Designing a nanobody against a Burkholderia GST domain protein

The target is a GST N-terminal domain-containing protein from Burkholderia sp. lig30, possibly a single domain of it.

Target sequence: MLIKALRVGLGQLILLSDAVSRPRPQRRGAQGQANVEKEAARLSLYQFHSCPFCVKTRRALHRLNVPMTLHDAKNDPIARDRLLAGGGKIKVPCLHIQEEGQSRWLYESNAIIAYLEQRFAGIA

The site spans helical residues including A41, I78, R82 and A85, strand residues including H96, Q98 and S103, and loop residues including R42 and G101. The binder is a 115-residue nanobody, numbered sequentially along its chain rather than by an antibody scheme.

Starting nanobody: QVQLQESGGGLVQAGGSLRLSCAVSGITISRYDMYWYRQAPGKQRELVAIIWPGGNIFYADSAKGRFTISRDNTKNTVYLQMDNLKPEDTAVYYCNAETGREDYWGQGTQVTVSS

Computed backbone of the complex, before any changes:
Amino acid sequence: MLIKALRVGLGQLILLSDAVSRPRPQRRGAQGQANVEKEAARLSLYQFHSCPFCVKTRRALHRLNVPMTLHDAKNDPIARDRLLAGGGKIKVPCLHIQEEGQSRWLYESNAIIAYLEQRFAGIA
Amino acid sequence: QVQLQESGGGLVQAGGSLRLSCAVSGITISRYDMYWYRQAPGKQRELVAIIWPGGNIFYADSAKGRFTISRDNTKNTVYLQMDNLKPEDTAVYYCNAETGREDYWGQGTQVTVSS
Repeated sequence: MLIKALRVGLGQLILLSDAVSRPRPQRRGAQGQANVEKEAARLSLYQFHSCPFCVKTRRALHRLNVPMTLHDAKNDPIARDRLLAGGGKIKVPCLHIQEEGQSRWLYESNAIIAYLEQRFAGIA
Repeated sequence: QVQLQESGGGLVQAGGSLRLSCAVSGITISRYDMYWYRQAPGKQRELVAIIWPGGNIFYADSAKGRFTISRDNTKNTVYLQMDNLKPEDTAVYYCNAETGREDYWGQGTQVTVSS
């Protein structure tokens, strides 16, 4: 009971801190942003809303100005089953990458953020 | 418009076979994760099988050894061959495509297995 209450409270503090301190999003020309939206359409992020590593990843997406479909792997059993079957473990954040001929599941917030920066930061 | 339409369901005796089809329009099935789910009365929808863009396949434990997922890219159609059917396989079977941005479901096809 007490440990669960502390975990919930820490999660709410993390969400509040994120809400008031988000970095400013990267600005692009209209064509550049359209290209980002096209590239991002084949990506989705499996995550828990209040998980610190997931918040870190969503902050990076916000800074990079990348629209991202979010799947709730905590409360959505369909999302959780897909994460387990495709990625091999229920661990978040996980970026699902659907490229031609491949379905990739990329774990670890730092690796996900590095991938997103490599793919999107240079788009003007 | 993305549309998924299941067919091939029906009533079959235990030990029998059925082949379900999912005709897809609006997307190219070889580019996306394609799923079969089922939902028995009063139960939660459960995963049956996956075929991934590269052709790799996953089966839930309840389906292993009895069910076979496949696709025909020229017809843009996904199949579920169900052999050695059991009464507990009775459910509405759903085809599903997950495209990153959207999650598309068919209307479902009823499979009823009698003893």

All structures and outcomes here are predictions from a structural model, and none is verified by experiment. Each design is made from, and compared with, the best so far, called the reference. Substitutions are always in the binder.

Problem. Binder D33, in CDR1, hydrogen-bonds to target H96, Q98 and S103. True or false: D33Y would cost the binder some of its binding.

Solution. True, predicted binding falls sharply, and the model cannot place the binder reliably. Tyrosine is probably too bulky to replace a small carboxylate among three polar partners.

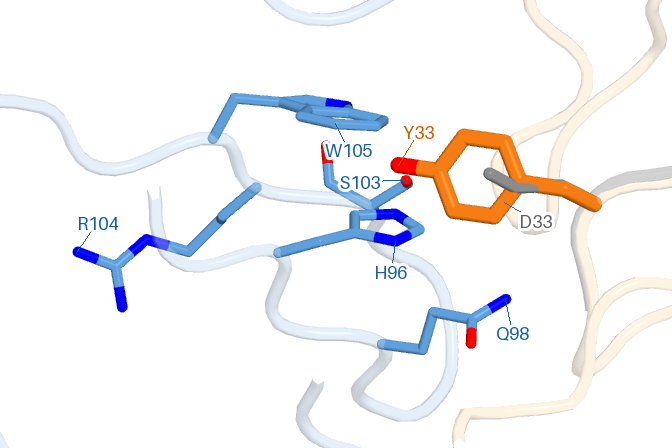
D33Y, laid onto the earlier design's pose near target H96, Q98 and S103, with the old side chain gray, the new one orange and target residues blue. The close-ups each come from a single predicted structure, whose polar contacts are dashed; the description keeps to bonds found in a majority of the models.

Problem. The backbone of binder G100, in CDR3, hydrogen-bonds to target T69 and Q98. True or false: the G100N variant binds less tightly than the reference.

Solution. False; predicted binding is roughly equal, and the reference stands. Asparagine hydrogen-bonds to target S44, H96, Q98 and the R42 backbone, but the backbone bond to Q98 goes. The additions bring no clear net gain.

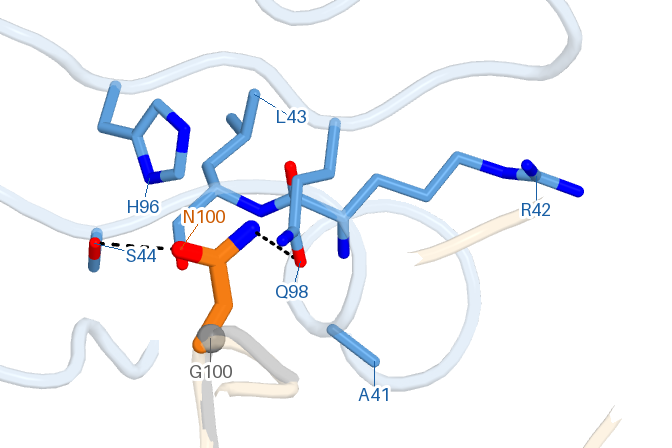
G100N with target R42, S44, H96 and Q98.

Problem. Binder R31, in CDR1, forms a salt bridge with target E100. Can I order R31F without worrying about losing binding?

Solution. Yes, binding is predicted to improve, and this becomes the reference. Phenylalanine packs against target E100, while binder Y32 reaches target R42 and binder D33 and E98 gain hydrogen bonds to target Q98. Binder G100 loses its bond to Q98. The salt bridge seems dispensable, and the benefit may come from neighbors settling differently.

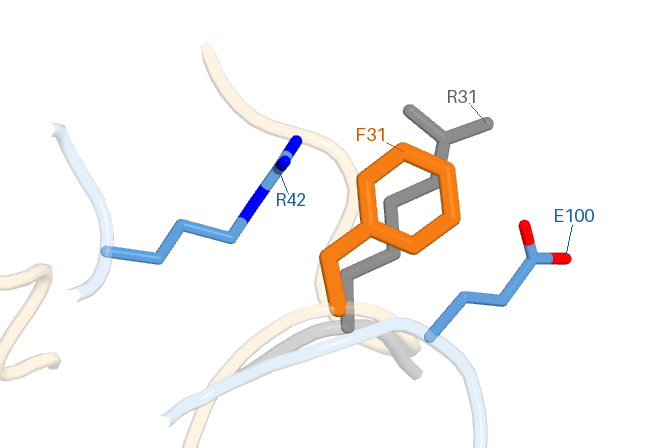
R31F with target R42 and E100.

Problem. In CDR3, binder G100 bonds through its backbone to target T69, while binder R101 bonds to the target E37 backbone and lies against A41. True or false: G100A with R101G would cost some binding.

Solution. True, the predicted loss is large, and no dependable complex emerges. Moving the glycine may reshape the loop, and the arginine side chain is gone, but the two effects cannot be separated.

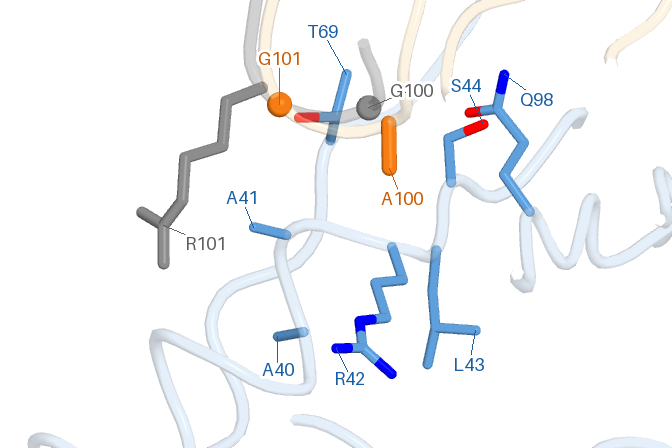
G100A and R101G near target A41, R42, T69 and Q98.

Problem. Binder T99, in CDR3, only grazes target A41, R42 and Q98. True or false: the T99L variant binds less tightly than the reference.

Solution. False; it is predicted to bind much more tightly and becomes the reference. Leucine rests against target R42 and Q98, probably covering the nonpolar stretches of their side chains better than threonine does. Binder G100 regains its bond to target Q98 and binder L47 meets target D81, though binder F31 and Y32 lose their packing.

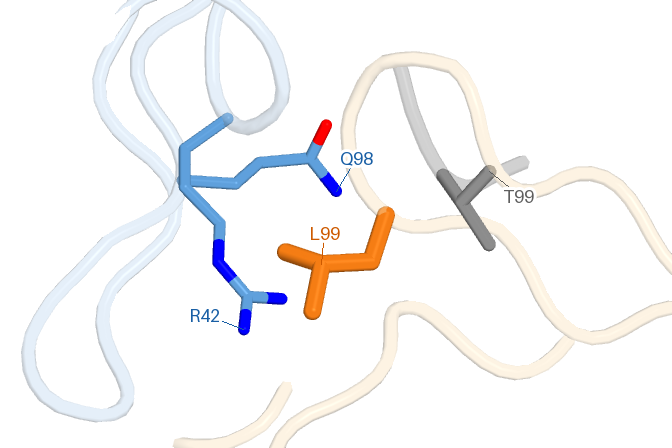
T99L with target R42 and Q98.

Problem. Binder L99 sits against target R42 and Q98, and the binder G100 backbone bonds to Q98. Can I order L99T with G100A without risking binding?

Solution. No, predicted binding drops steeply. Threonine hardly reaches target Q98, while alanine contacts target A41, R42 and L43 and bonds to T69 in place of Q98. Undoing the helpful leucine probably contributes, and alanine's share is unknown.

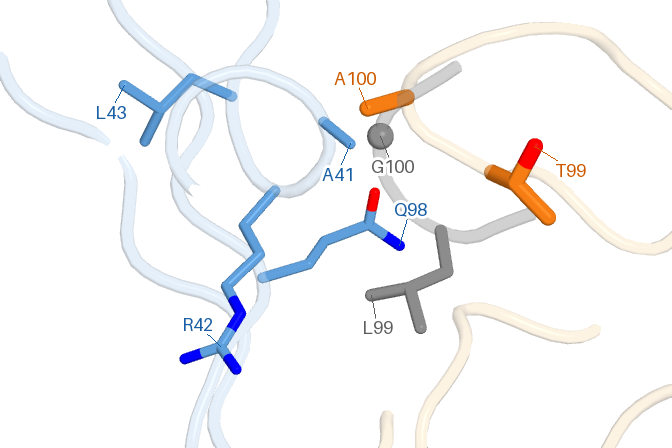
L99T and G100A with target A41, R42, L43 and Q98.

Problem. Binder Y35, in CDR1, packs against target R82, and binder G100 bonds to target Q98. True or false: Y35K with G100Y would cost some binding.

Solution. True, predicted binding is far weaker, with no trustworthy arrangement of the chains. Lysine puts a positive charge near target R82, and tyrosine may crowd the CDR3 loop. Either could be responsible.

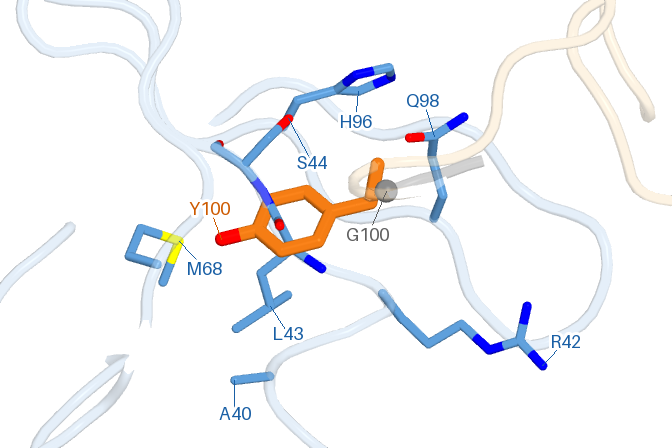
G100Y, laid onto the earlier design's pose near target R42, S44, H96 and Q98.

Problem. In CDR2, binder W52 covers target A85 and G86, and binder F58 also touches A85. True or false: the variant with W52Q and F58I binds less tightly than the reference.

Solution. True, it is predicted to bind far less tightly. Isoleucine still meets target A85, but glutamine only brushes target G86, S103 and W105. Small helix residues leave a shallow surface that plausibly suits broad rings, though neither substitution is tested alone.

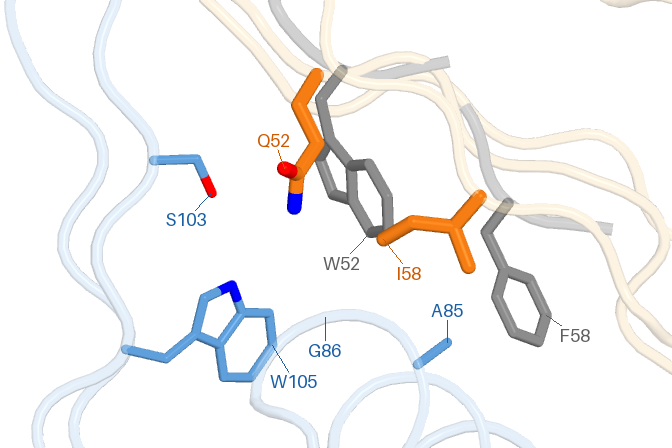
W52Q and F58I with target A85, G86, S103 and W105.

Problem. Binder D103, in CDR3, forms a salt bridge with target R82. Can I order D103N without worrying about losing binding?

Solution. Yes, predicted binding holds about steady, and the reference is kept. Asparagine makes little contact with target R82, but binder E98 takes up a salt bridge to it, and binder R101 forms another with target E37. These probably compensate.

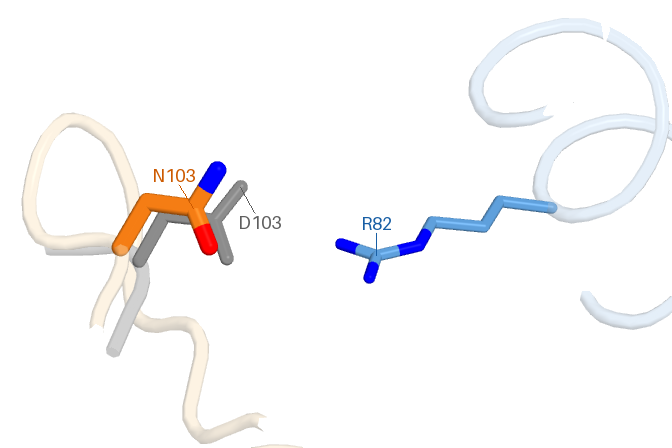
D103N with target R82.

Problem. In the reference, now carrying F31 and L99, the binder G100 backbone bonds to target Q98. True or false: G100N would cost this binder some binding.

Solution. True, this time the predicted loss is large. Asparagine keeps the backbone bond and touches target A41 and R42, but its earlier side-chain hydrogen bonds are absent. Binder R101 loses its backbone bond to target A41, and binder Y37 and L47 lose helix contacts. Tolerance for a side chain here apparently depends on the surrounding sequence.

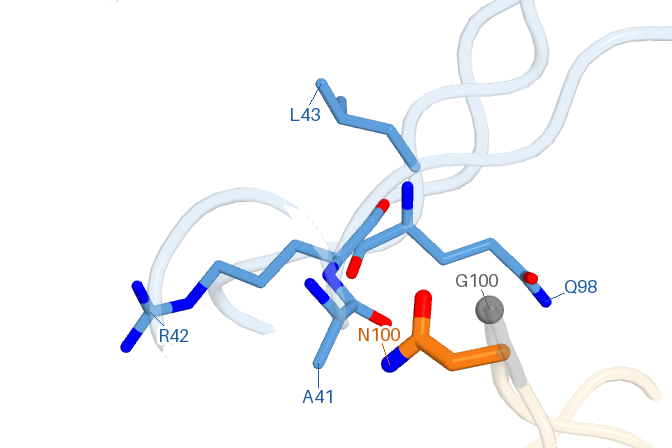
G100N with target A41, R42, L43 and Q98.

Problem. Binder I50, in CDR2, is only in glancing contact with target A85. True or false: the I50Y variant binds less tightly than the reference.

Solution. True, predicted binding is much weaker. Tyrosine packs against target A85 and bonds to its backbone, but binder W52 loses A85 and touches target W105 instead. The new ring seems to displace a more useful one.

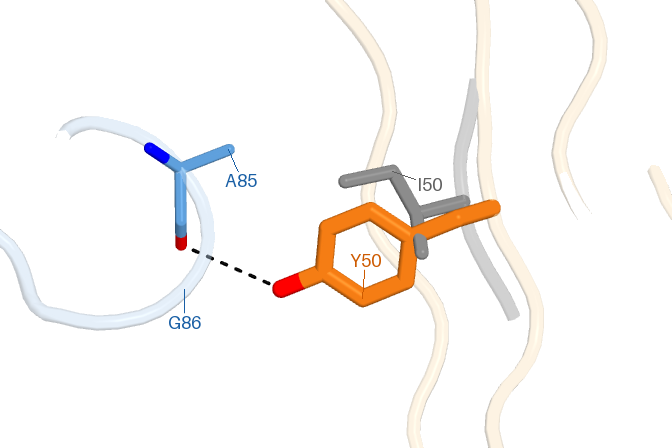
I50Y with target A85 and G86.

Problem. Binder P53, in CDR2, rests on target G101. Can I order P53H without risking binding?

Solution. No, binding is predicted to drop. Histidine touches target Q98 and E100 through S103, and bonds to the backbone of target E99, G101 and Q102. Binder R101 loses its backbone bond to target A41, but the contacts do not clearly explain the decline.

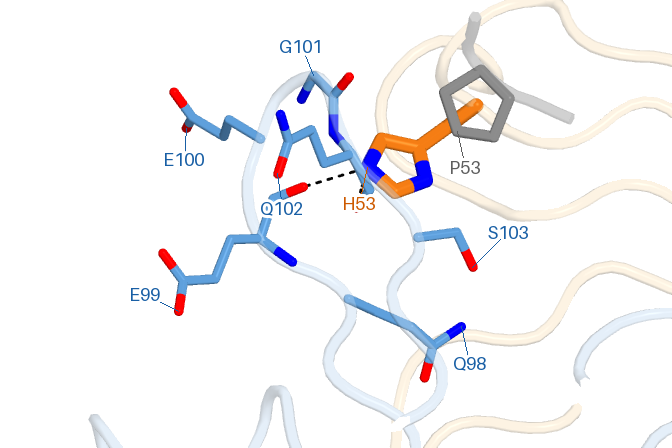
P53H with target Q98 through S103.

Problem. Binder D33 hydrogen-bonds to target H96, Q98 and S103. True or false: D33E would cost some binding.

Solution. True, predicted binding weakens. Glutamate keeps all three partners, but binder E98 loses its backbone bond to target Q98. The extra methylene probably nudges the chains out of register, so length matters as well as charge.

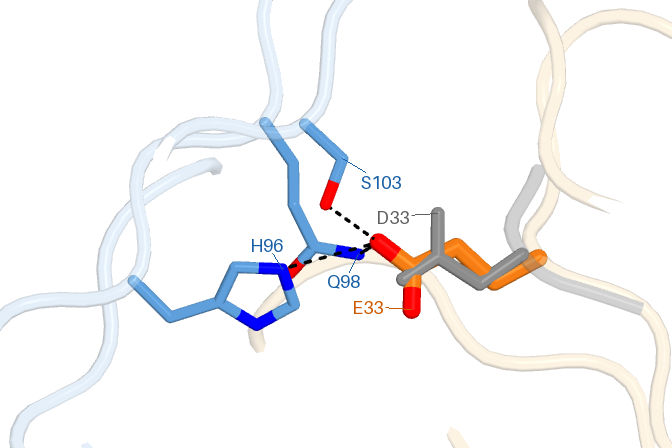
D33E with target H96, Q98 and S103.

Problem. Binder W52 lies over target A85 and G86. True or false: the W52N variant binds less tightly than the reference.

Solution. True, it is predicted to bind less tightly. Asparagine contacts only target S103, and binder D33 loses a bond to target Q98. A small polar side chain apparently cannot cover the helix as tryptophan does.

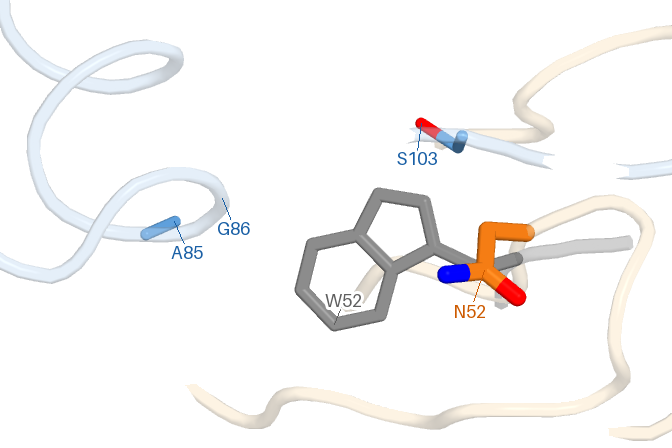
W52N with target A85, G86 and S103.

Problem. Binder D33 bonds to target H96, Q98 and S103, and binder R101 holds target A41 through packing and a backbone bond. Can I order D33P with R101G without risking binding?

Solution. No, predicted binding falls greatly, and the binder's position becomes uncertain. Proline cannot make aspartate's side-chain bonds, and glycine offers little to pack with. The damage cannot be assigned to just one.

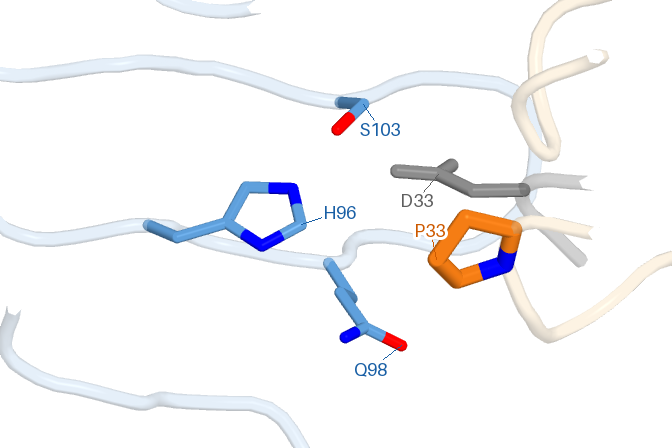
D33P near target H96, Q98 and S103.

Problem. Binder E98, in CDR3, packs against target R82 and bonds to target Q98 through both backbone and side chain. True or false: E98D would cost some binding.

Solution. True, predicted binding suffers badly. Aspartate forms a salt bridge with target R82 but keeps only the backbone bond to Q98, and binder L99 loses its packing there. The shorter side chain probably cannot serve both partners.

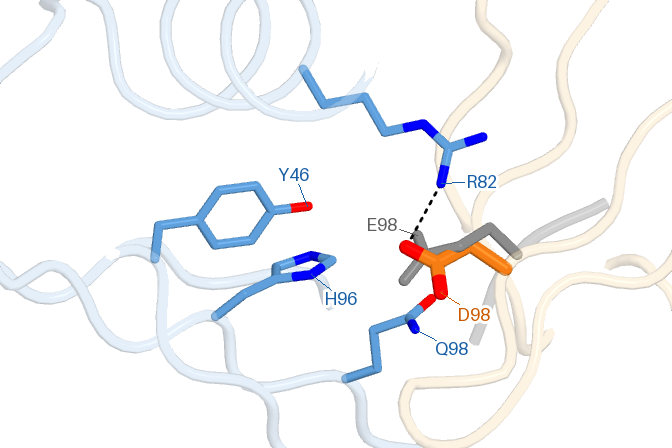
E98D with target R82, H96 and Q98.

Problem. Binder P53 rests on target G101, and binder L99 on target R42 and Q98. True or false: the variant with P53I and L99S binds less tightly than the reference.

Solution. False; it is predicted to bind more tightly and becomes the reference. Isoleucine packs against target Q98, G101 and Q102, while serine touches and hydrogen-bonds to target R42. Isoleucine may take over the covering of Q98 while serine supplies a polar partner, but the credit belongs to the pair.

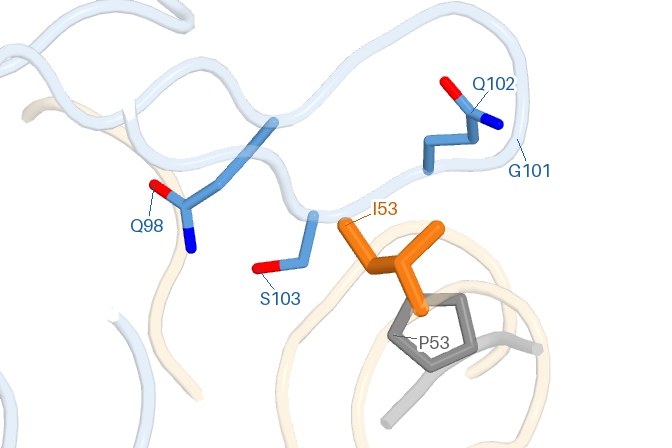
P53I with target Q98, G101, Q102 and S103.

Problem. Binder Y35 packs against target R82, and binder F58 against target A85. Can I order Y35V with F58V without risking binding?

Solution. No, binding is expected to drop. Binder V58 still reaches target A85, but V35 makes no lasting contact, and binder D33 loses its bond to target H96. Valine looks too short at position 35, although either substitution may contribute.

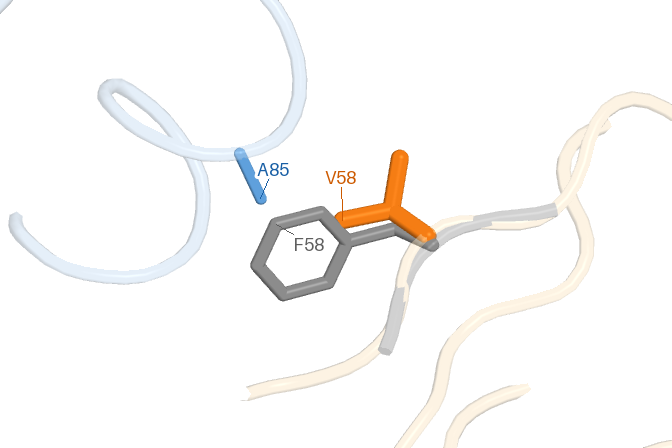
F58V with target A85.

Problem. Binder E98 lies against target R82 and bonds to target Q98. True or false: E98Y would cost some binding.

Solution. True, the predicted loss is large. Tyrosine bonds to target S44, Y46 and H71, but the side-chain bond to Q98 goes, as does the salt bridge between binder E102 and target R42. As with aspartate, new contacts seem unable to replace glutamate's fit.

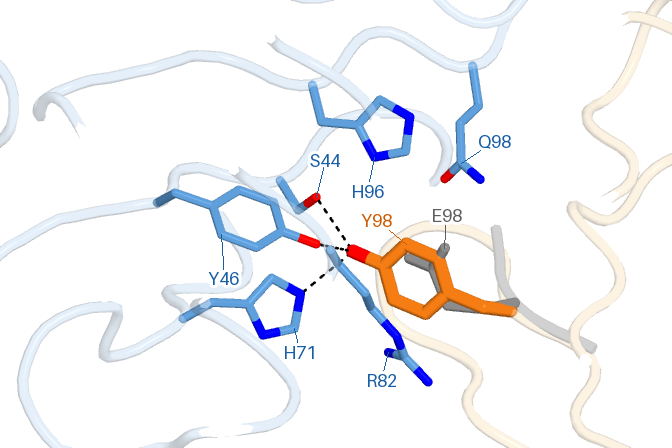
E98Y with target S44, Y46, H71, R82 and Q98.

The best design carries R31F, P53I and T99S. It is predicted to bind far better than the start, with a confidently modelled interface.

Final nanobody: QVQLQESGGGLVQAGGSLRLSCAVSGITISFYDMYWYRQAPGKQRELVAIIWIGGNIFYADSAKGRFTISRDNTKNTVYLQMDNLKPEDTAVYYCNAESGREDYWGQGTQVTVSS

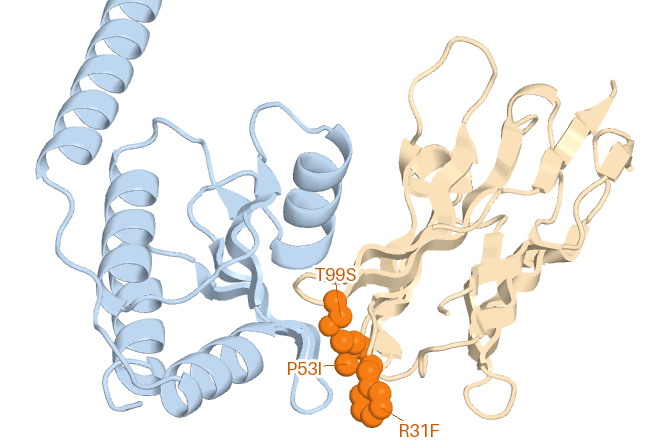
The final complex, with the target pale blue, the binder pale orange and side chains that differ from the start as orange spheres.

The predictions favor a closely fitted polar core around target Q98, with aspartate at binder position 33, glutamate at 98 and glycine at 100. Target R82 is held by binder Y35, Y37, N96, E98 and D103, although D103 can give up its charge. Target A85 and G86 favor the broad ring of binder W52, with F58 alongside.

At the edges, the predictions favor phenylalanine over arginine at binder position 31, and either leucine at 99 or serine there paired with isoleucine at 53. Binder R101 and E102 hold target A41 and R42. They argue against resizing the acids at 33 and 98, adding a side chain at 100, crowding W52 from position 50, or shrinking the interface aromatics. Extra contacts alone are a poor guide to predicted binding, especially when they displace existing ones.